# Design review: a nanobody against a Chitinophaga AraC family regulator

The starting design is a 125-residue nanobody that sets all three CDR loops against an AraC family transcriptional regulator from Chitinophaga.

Target sequence: MKIIKHTFEAAIPTVYVEAASFPEGIRPAFDELCGGLKMQGRTLYGVTERMNGKWVYRACATDLGDNPQLPRYNIPAGKYLAYVLPDWEKHMPMIGQYFEWLLEHPDAKADTIALEYYKTMDEVWLMVQHK

Starting nanobody: QVQLQESGGGLVQAGGSLRLSCAASGRTYYVAAMGWFRQAPGKEREFVATIKLARGTTYYTDSVKGRFTISRDNAKNTVYLQMNSLKPDDTAVYYCAAFYFLRPNYRDPNEVDYWGQGTQVTVSS

Predicted starting complex, target first:
């Protein structure tokens, strides 16, 4: 598996549903998110943080400025380390291991988010922030 | 919802060997490391060995180095602890542990996300 570098030139504004539990609440959070939005023109993201010993997962979709009644989260701008995974459903059982590989990279930021970038219907980029 | 099932414990004479197994089931998607902790009567649960599942990097507490070997079979979602040259001081309940990624320390019992039920290891003199 090859790690690449990718830069978001600006923060990515999103709206989100927070998962009720980690990881079991993730699929229901995306179901709620997508059930409440017109998805045309939106990209999906999963954002994991460890905050004060607790897991926070946000199921995110691009904020199009149409003001849904959902909270907002801006994915940080800057350089990221990424694994590009075609056919992401086959890779789901390994997602924690792929993120651990990224986190072991010497250029990974210590307090990084863990980002799932659903770039296409089949392709996910697993990403952590670069130092 | 990760379930951890230990097996392979029992009674053994000092100098003998045991092999513990721990099978993980359920939604293991975010698990990045597994390992073993042990608890003797009247003592706190202590780190024994951990393995990172992606690359197989291992860590051991000093008292078991050279005697115990942790290994993994990712196809079976199972980790093993080969315990050789057993001593009476190794007597304890051995707990399998699983950690999600984004941990500062895969050796800290307070960072464990899931525990198994435990398996008794008794080493007689």
């Amino acid at each position: 598996m090859k790690i690449i570098k990718h830069t978001f030139e600006a923060a990515i504004p999103t709206v989100y549903v927070e998962a009720a539990s980690f990881p079991e609440g993730i699929r229901p959070a995306f179901d709620e998110l997508c059930g409440g939005l017109k998805m045309q023109g939106r990209t999906l993201y999963g954002v994991t943080e460890r905050m004060n010993g607790k897991w926070v997962y946000r199921a995110c979709a691009t904020d199009l400025g149409d003001n849904p009644q959902l909270p907002r989260y801006n994915i940080p701008a800057g350089k990221y380390l990424a694994y590009v995974l075609p056919d992401w459903e086959k890779h789901m059982p390994m997602i924690g291991q792929y993120f651990e590989w990224l986190l072991e990279h010497p250029d990974a930021k210590a307090d990084t988010i863990a980002l799932e970038y659903y770039k296409t219907m089949d392709e996910v980029w697993l990403m952590v922030q670069h130092k | 919802q990760v379930q951890l099932q230990e097996s392979g414990g029992g009674l053994v004479q000092a100098g003998g060997s045991l092999r513990l197994s721990c099978a993980a089931s359920g939604r293991t998607y975010y698990v990045a490391a597994m390992g073993w902790f042990r608890q003797a009567p009247g003592k706190e649960r202590e780190f024994v060995a951990t393995i990172k599942l992606a690359r197989g990097t291992t860590y051991y507490t000093d008292s078991v180095k050279g005697r115990f070997t942790i290994s993994r079979d990712n196809a079976k979602n199972t980790v093993y602890l080969q315990m050789n040259s057993l001593k009476p001081d190794d007597t304890a309940v051995y707990y399998c542990a699983a950690f999600y990624f984004l941990r500062p320390n895969y050796r800290d019992p307070n960072e464990v996300d899931y525990w198994g039920q435990g398996t008794q290891v008794t080493v007689s003199s």

Numbering is sequential along each chain, not by an antibody scheme. No experiment stands behind these structures and outcomes; all are predictions.

In CDR1, Y30 lies among target F22, P23, I26 and I95. CDR2 meets a target helix, where binder K52 and R55 engage the acidic patch formed by E100 and E104. CDR3 covers the strands around target T48 and W55, and its E111 pairs with target R50. Each mutant is made from and compared with the baseline, the best design so far.

## 1. K52P and L102I

With K52P and L102I together, the mutant ranks far lower and is dropped. In the baseline, K52 forms salt bridges with target E100 and E104, while L102 rests against target T48, W55 and L103. The mutant cannot be placed reliably. Proline removes a charge and constrains the backbone, and isoleucine moves a side-chain branch closer to the backbone; either could be responsible.

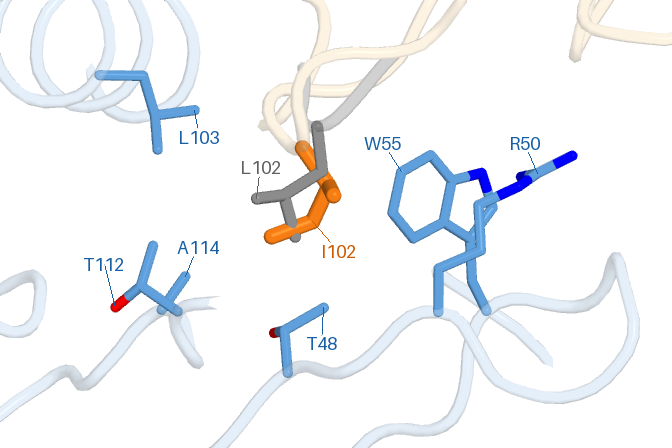
L102I is shown near target T48, W55 and L103, with the old side chain gray, the new one orange and target residues blue. These views use one predicted model apiece and draw its polar contacts as dashes; only those that persist from model to model count as bonds in the text.

## 2. R55H

R55H is predicted to be deleterious, so arginine stays. R55 lies against target W101 and E104, forming a salt bridge with the latter. Histidine still touches W101 and hydrogen-bonds to both, but it is mostly uncharged, and these bonds probably do not make up for the ion pair.

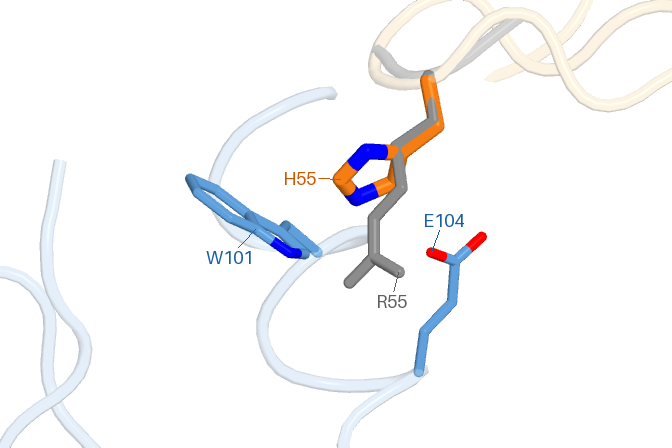
R55H is shown beside target W101 and E104.

## 3. E111W

The E111W mutant ranks far lower and is discarded. Its model is too uncertain to assign contacts. Tryptophan cannot make the glutamate's salt bridge with target R50, which suggests that an acid matters at this CDR3 position.

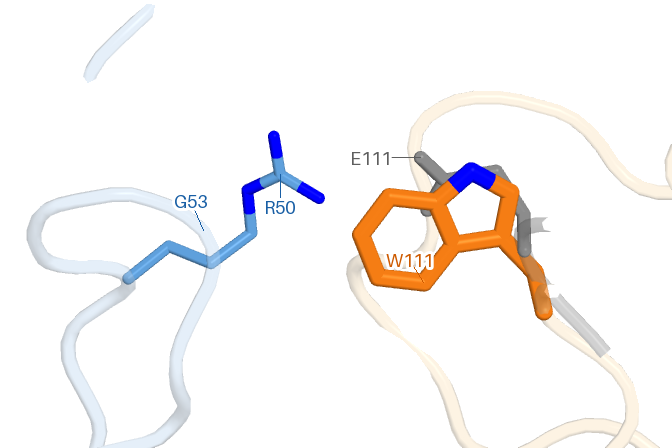
E111W appears with target R50 and G53.

## 4. Y30F

Y30F is predicted to be strongly deleterious, leaving the baseline unchanged. The tyrosine ring nestles among target F22, P23, I26 and I95, with a hydrogen bond to target E116. Phenylalanine lacks only the hydroxyl, yet no dependable pose emerges. That hydrogen bond may help fix CDR1 in this otherwise hydrophobic site.

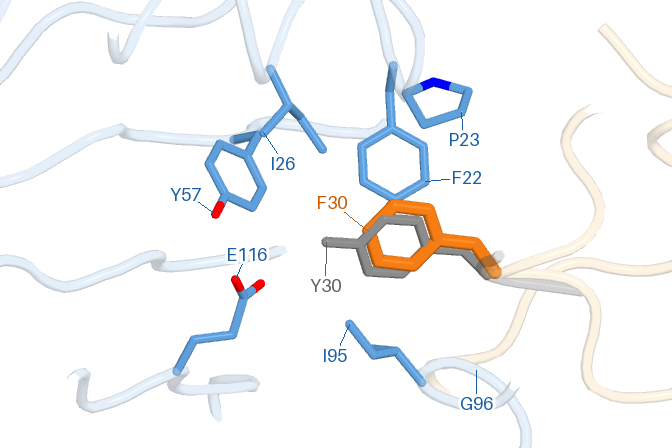
Y30F is drawn among target F22, P23, I26, I95 and E116.

## 5. R55K and Y106R

Combining R55K with Y106R is predicted to be neutral, and neither is kept. K55 preserves the contact with target W101 and the salt bridge with E104. R106 replaces the tyrosine's hydrogen bond and packing at target E100 with a salt bridge. Meanwhile, binder F101 loses target W55, and binder L102 loses target T48. The acidic helix seems to accept other basic partners, although opposing effects could be cancelling.

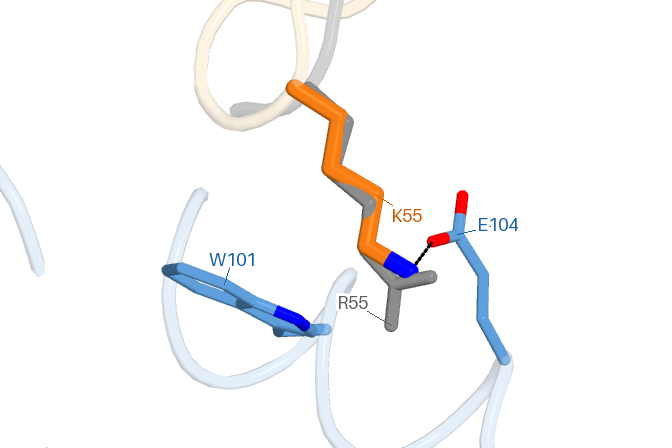
R55K is shown next to target W101 and E104.

## 6. L53H

L53H ranks lower, so leucine remains. Both side chains lie against target Q97. The neighboring binder A54 leaves Q97, touches target E100 and gains a backbone hydrogen bond to target W101. CDR2 appears to shift, but the contacts do not clearly explain the decline.

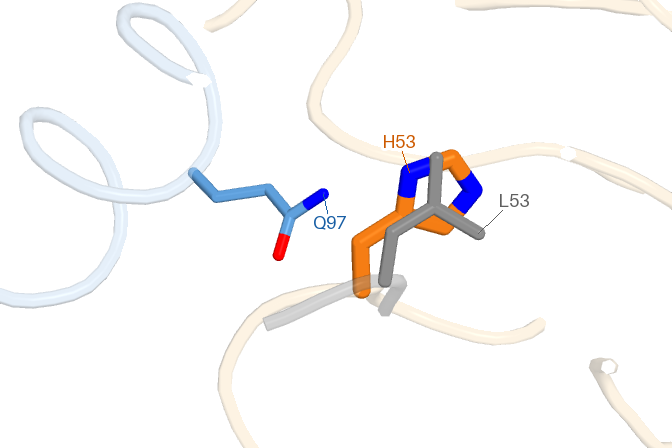
L53H appears beside target Q97.

## 7. Y30N

With Y30N, the design ranks far lower and is set aside. No trustworthy placement is found. Asparagine can form hydrogen bonds, but it is probably too short to reach target E116 or fill the space beside F22 and I95. Taken with Y30F, this suggests that the site needs both ring and hydroxyl.

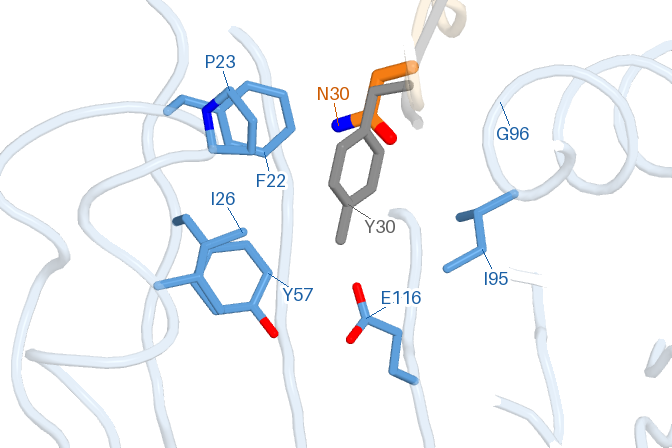
Y30N is shown amid target F22, P23, I26, I95 and E116.

## 8. Y29R

The Y29R substitution is predicted to be deleterious and is not retained. Arginine keeps the tyrosine's contacts with target M92 and P93, along with the backbone hydrogen bonds to target I95 and G96. Elsewhere, binder F101 loses touch with target W55. A charge may suit this nonpolar patch poorly, but the local contacts show no cause.

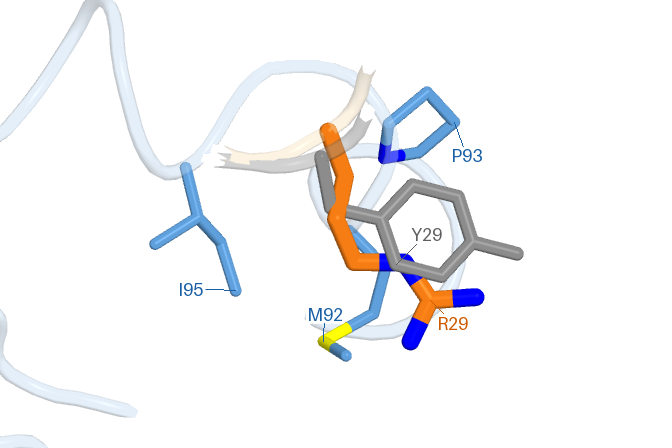
Y29R is drawn with target M92, P93 and I95.

## 9. L102E and R103W

The mutant carrying L102E and R103W ranks lower and is dropped. Glutamate keeps target W55 but gives up the leucine's contacts with target T48 and L103. Binder R103 lies against target R50 and W55, whereas tryptophan only grazes them. An acid in a largely nonpolar site and a poorly seated ring are both plausible costs, and this pair cannot separate them.

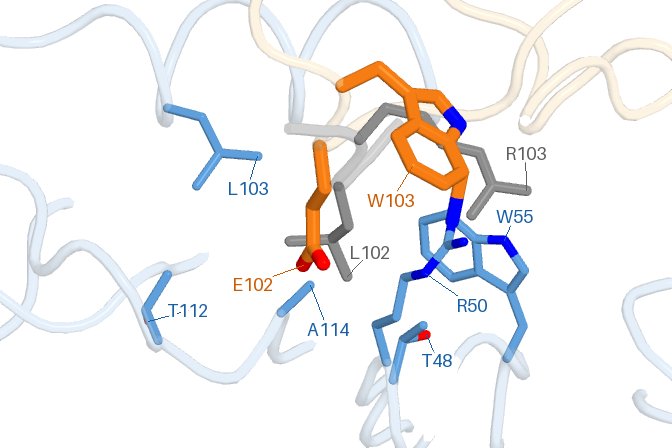
L102E and R103W appear near target T48, R50, W55 and L103.

## 10. R103I

R103I is predicted to be beneficial and enters the baseline. The arginine puts its positive charge close to that of target R50. Isoleucine keeps the contacts with target R50 and W55, so relief of repulsion with packing preserved is the likely explanation. Tryptophan in mutant 9 also removes the charge, but makes little contact. Nearby, binder L102 gains target E49, and binder F101 loses W55.

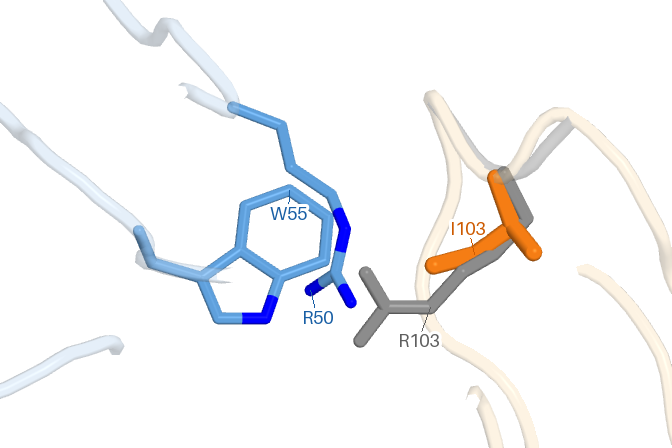
R103I is shown against target R50 and W55.

## 11. D113H

D113H ranks about level with the baseline, which keeps aspartate. In that design, D113 hydrogen-bonds to target W55; histidine merely brushes target F22. Binder L102 also loses target E49, and I103 loses target R50. The hydrogen bond therefore seems dispensable.

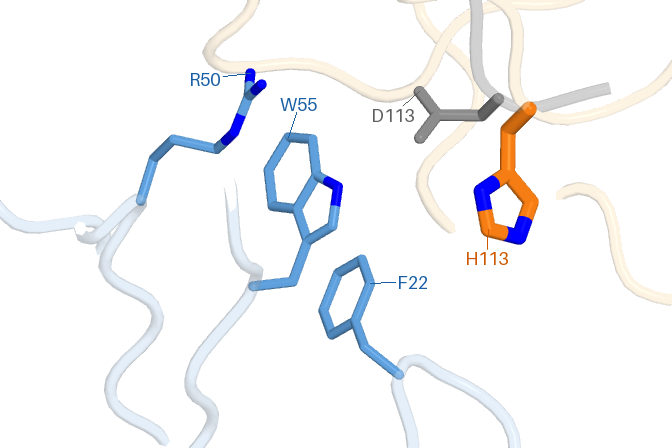
D113H is drawn near target F22, R50 and W55.

## 12. Y30L and F101N

Together, Y30L and F101N are predicted to be strongly deleterious, and both are discarded. The mutant has no reliable pose. Leucine cannot reproduce the tyrosine's hydrogen bond to target E116, and asparagine replaces a ring seated against target T48, F99 and A114. Given the earlier Y30 mutants, Y30L could explain the result alone, so the cost of F101N is unknown.

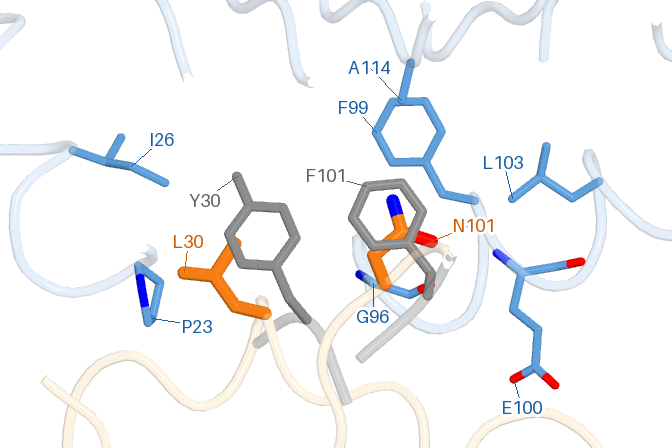
Y30L and F101N are shown with target P23, I26, F99 and A114.

## 13. Y100H

Y100H ranks higher and is carried forward alongside R103I. Tyrosine touches target F22, P23 and W55; histidine keeps F22 and W55. Binder F101 regains W55, while L102 loses target E49. The smaller ring may let CDR3 settle more comfortably, though these modest changes do not establish why it helps.

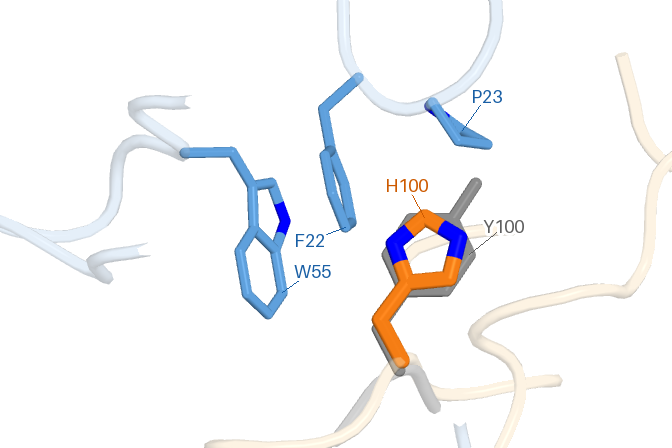
Y100H appears beside target F22, P23 and W55.

## 14. E111W

On the baseline containing Y100H and R103I, E111W ranks lower and is again rejected. This time tryptophan is modelled against target R50. An aromatic ring can interact favorably with arginine, but here it apparently falls short of the salt bridge it replaces.

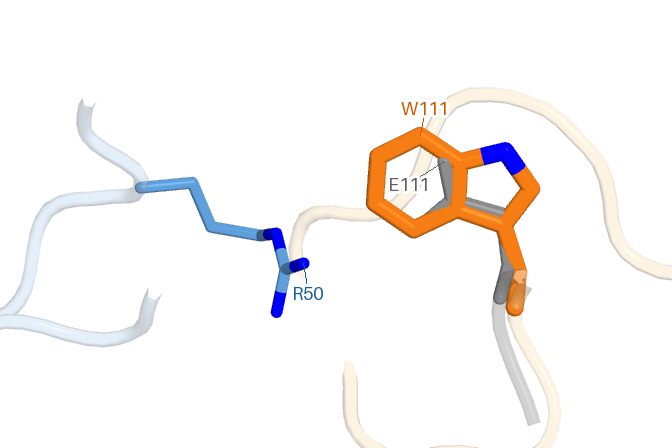
E111W is shown next to target R50.

## 15. Y29M and L102N

The pairing of Y29M and L102N is predicted to be neutral, so the baseline stands. Methionine retains target P93 and the backbone hydrogen bonds, while trading packing against target M92 for P23 and I95. N102 loses target T48 and W55, keeps L103 and adds a backbone hydrogen bond to target E100. Other new contacts, including a hydrogen bond from binder H100 to target W55, may offset the lost packing.

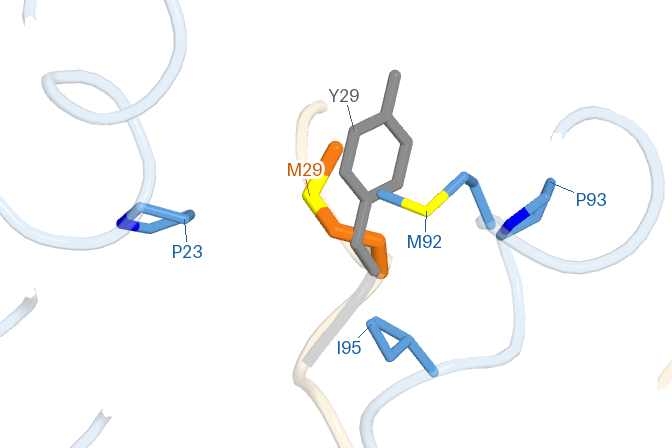
Y29M is drawn among target P23, M92, P93 and I95.

## 16. R27P and E111D

With R27P and E111D, the mutant ranks higher, and both substitutions are kept. R27 only skims target P23, whereas proline rests against P23 and E24 and may stiffen CDR1. Aspartate preserves the salt bridge with target R50 on a shorter side chain. Binder H100 gains a hydrogen bond to target W55, L102 reaches target E49 and A114, and Y29 loses target M92. Neither substitution is tested alone, so the gain belongs to the pair.

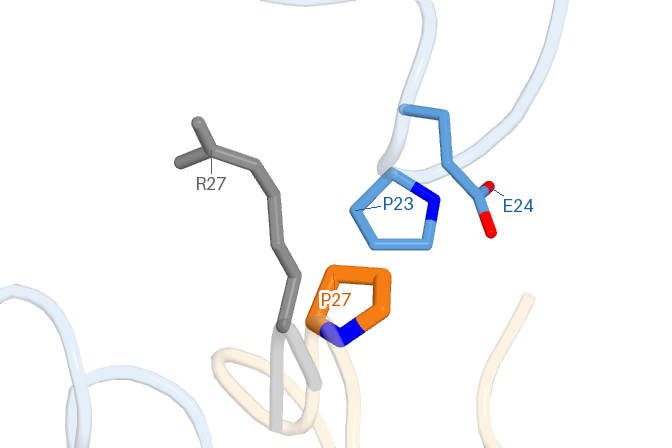
R27P is shown beside target P23 and E24.

## The final design and what the target favors

Mutant 16 is the best overall. It carries R27P, Y100H, R103I and E111D, ranks far higher than the starting design and has a confidently predicted interface.

Final nanobody: QVQLQESGGGLVQAGGSLRLSCAASGPTYYVAAMGWFRQAPGKEREFVATIKLARGTTYYTDSVKGRFTISRDNAKNTVYLQMNSLKPDDTAVYYCAAFHFLIPNYRDPNDVDYWGQGTQVTVSS

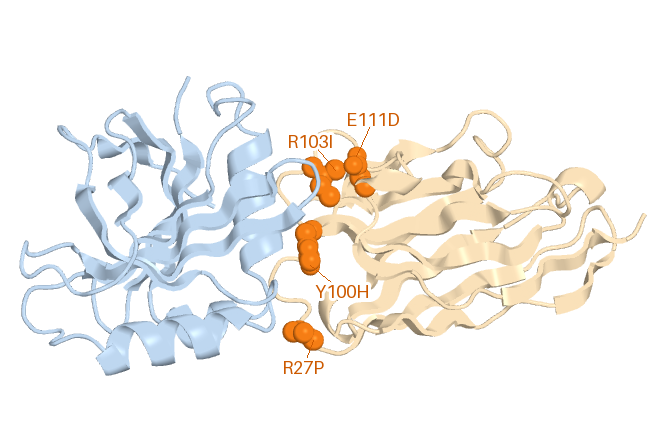
The whole final complex is shown with the target pale blue, the binder pale orange and side chains that differ from the start as orange spheres.

In CDR1, the predictions favor tyrosine at binder position 30, with its ring in the hydrophobic site and its hydroxyl reaching target E116. Position 29 supplies backbone hydrogen bonds, and proline at 27 is favored at least in company with D111.

In CDR2, they favor a basic residue at 55 facing target E104, and leucine over histidine at 53. K52 also complements the acidic helix, although its contribution is not isolated.

In CDR3, they favor histidine at 100 beside target F22 and W55, a compact hydrophobic side chain at 103, and an acid at 111 opposite target R50. Binder F101 and L102 provide nonpolar packing, but neither is varied alone, and N102 is tolerated alongside M29.

The predictions argue against replacing binder Y30, putting arginine at 29, giving up the salt bridges at 55 or 111, and placing a positive charge beside target R50.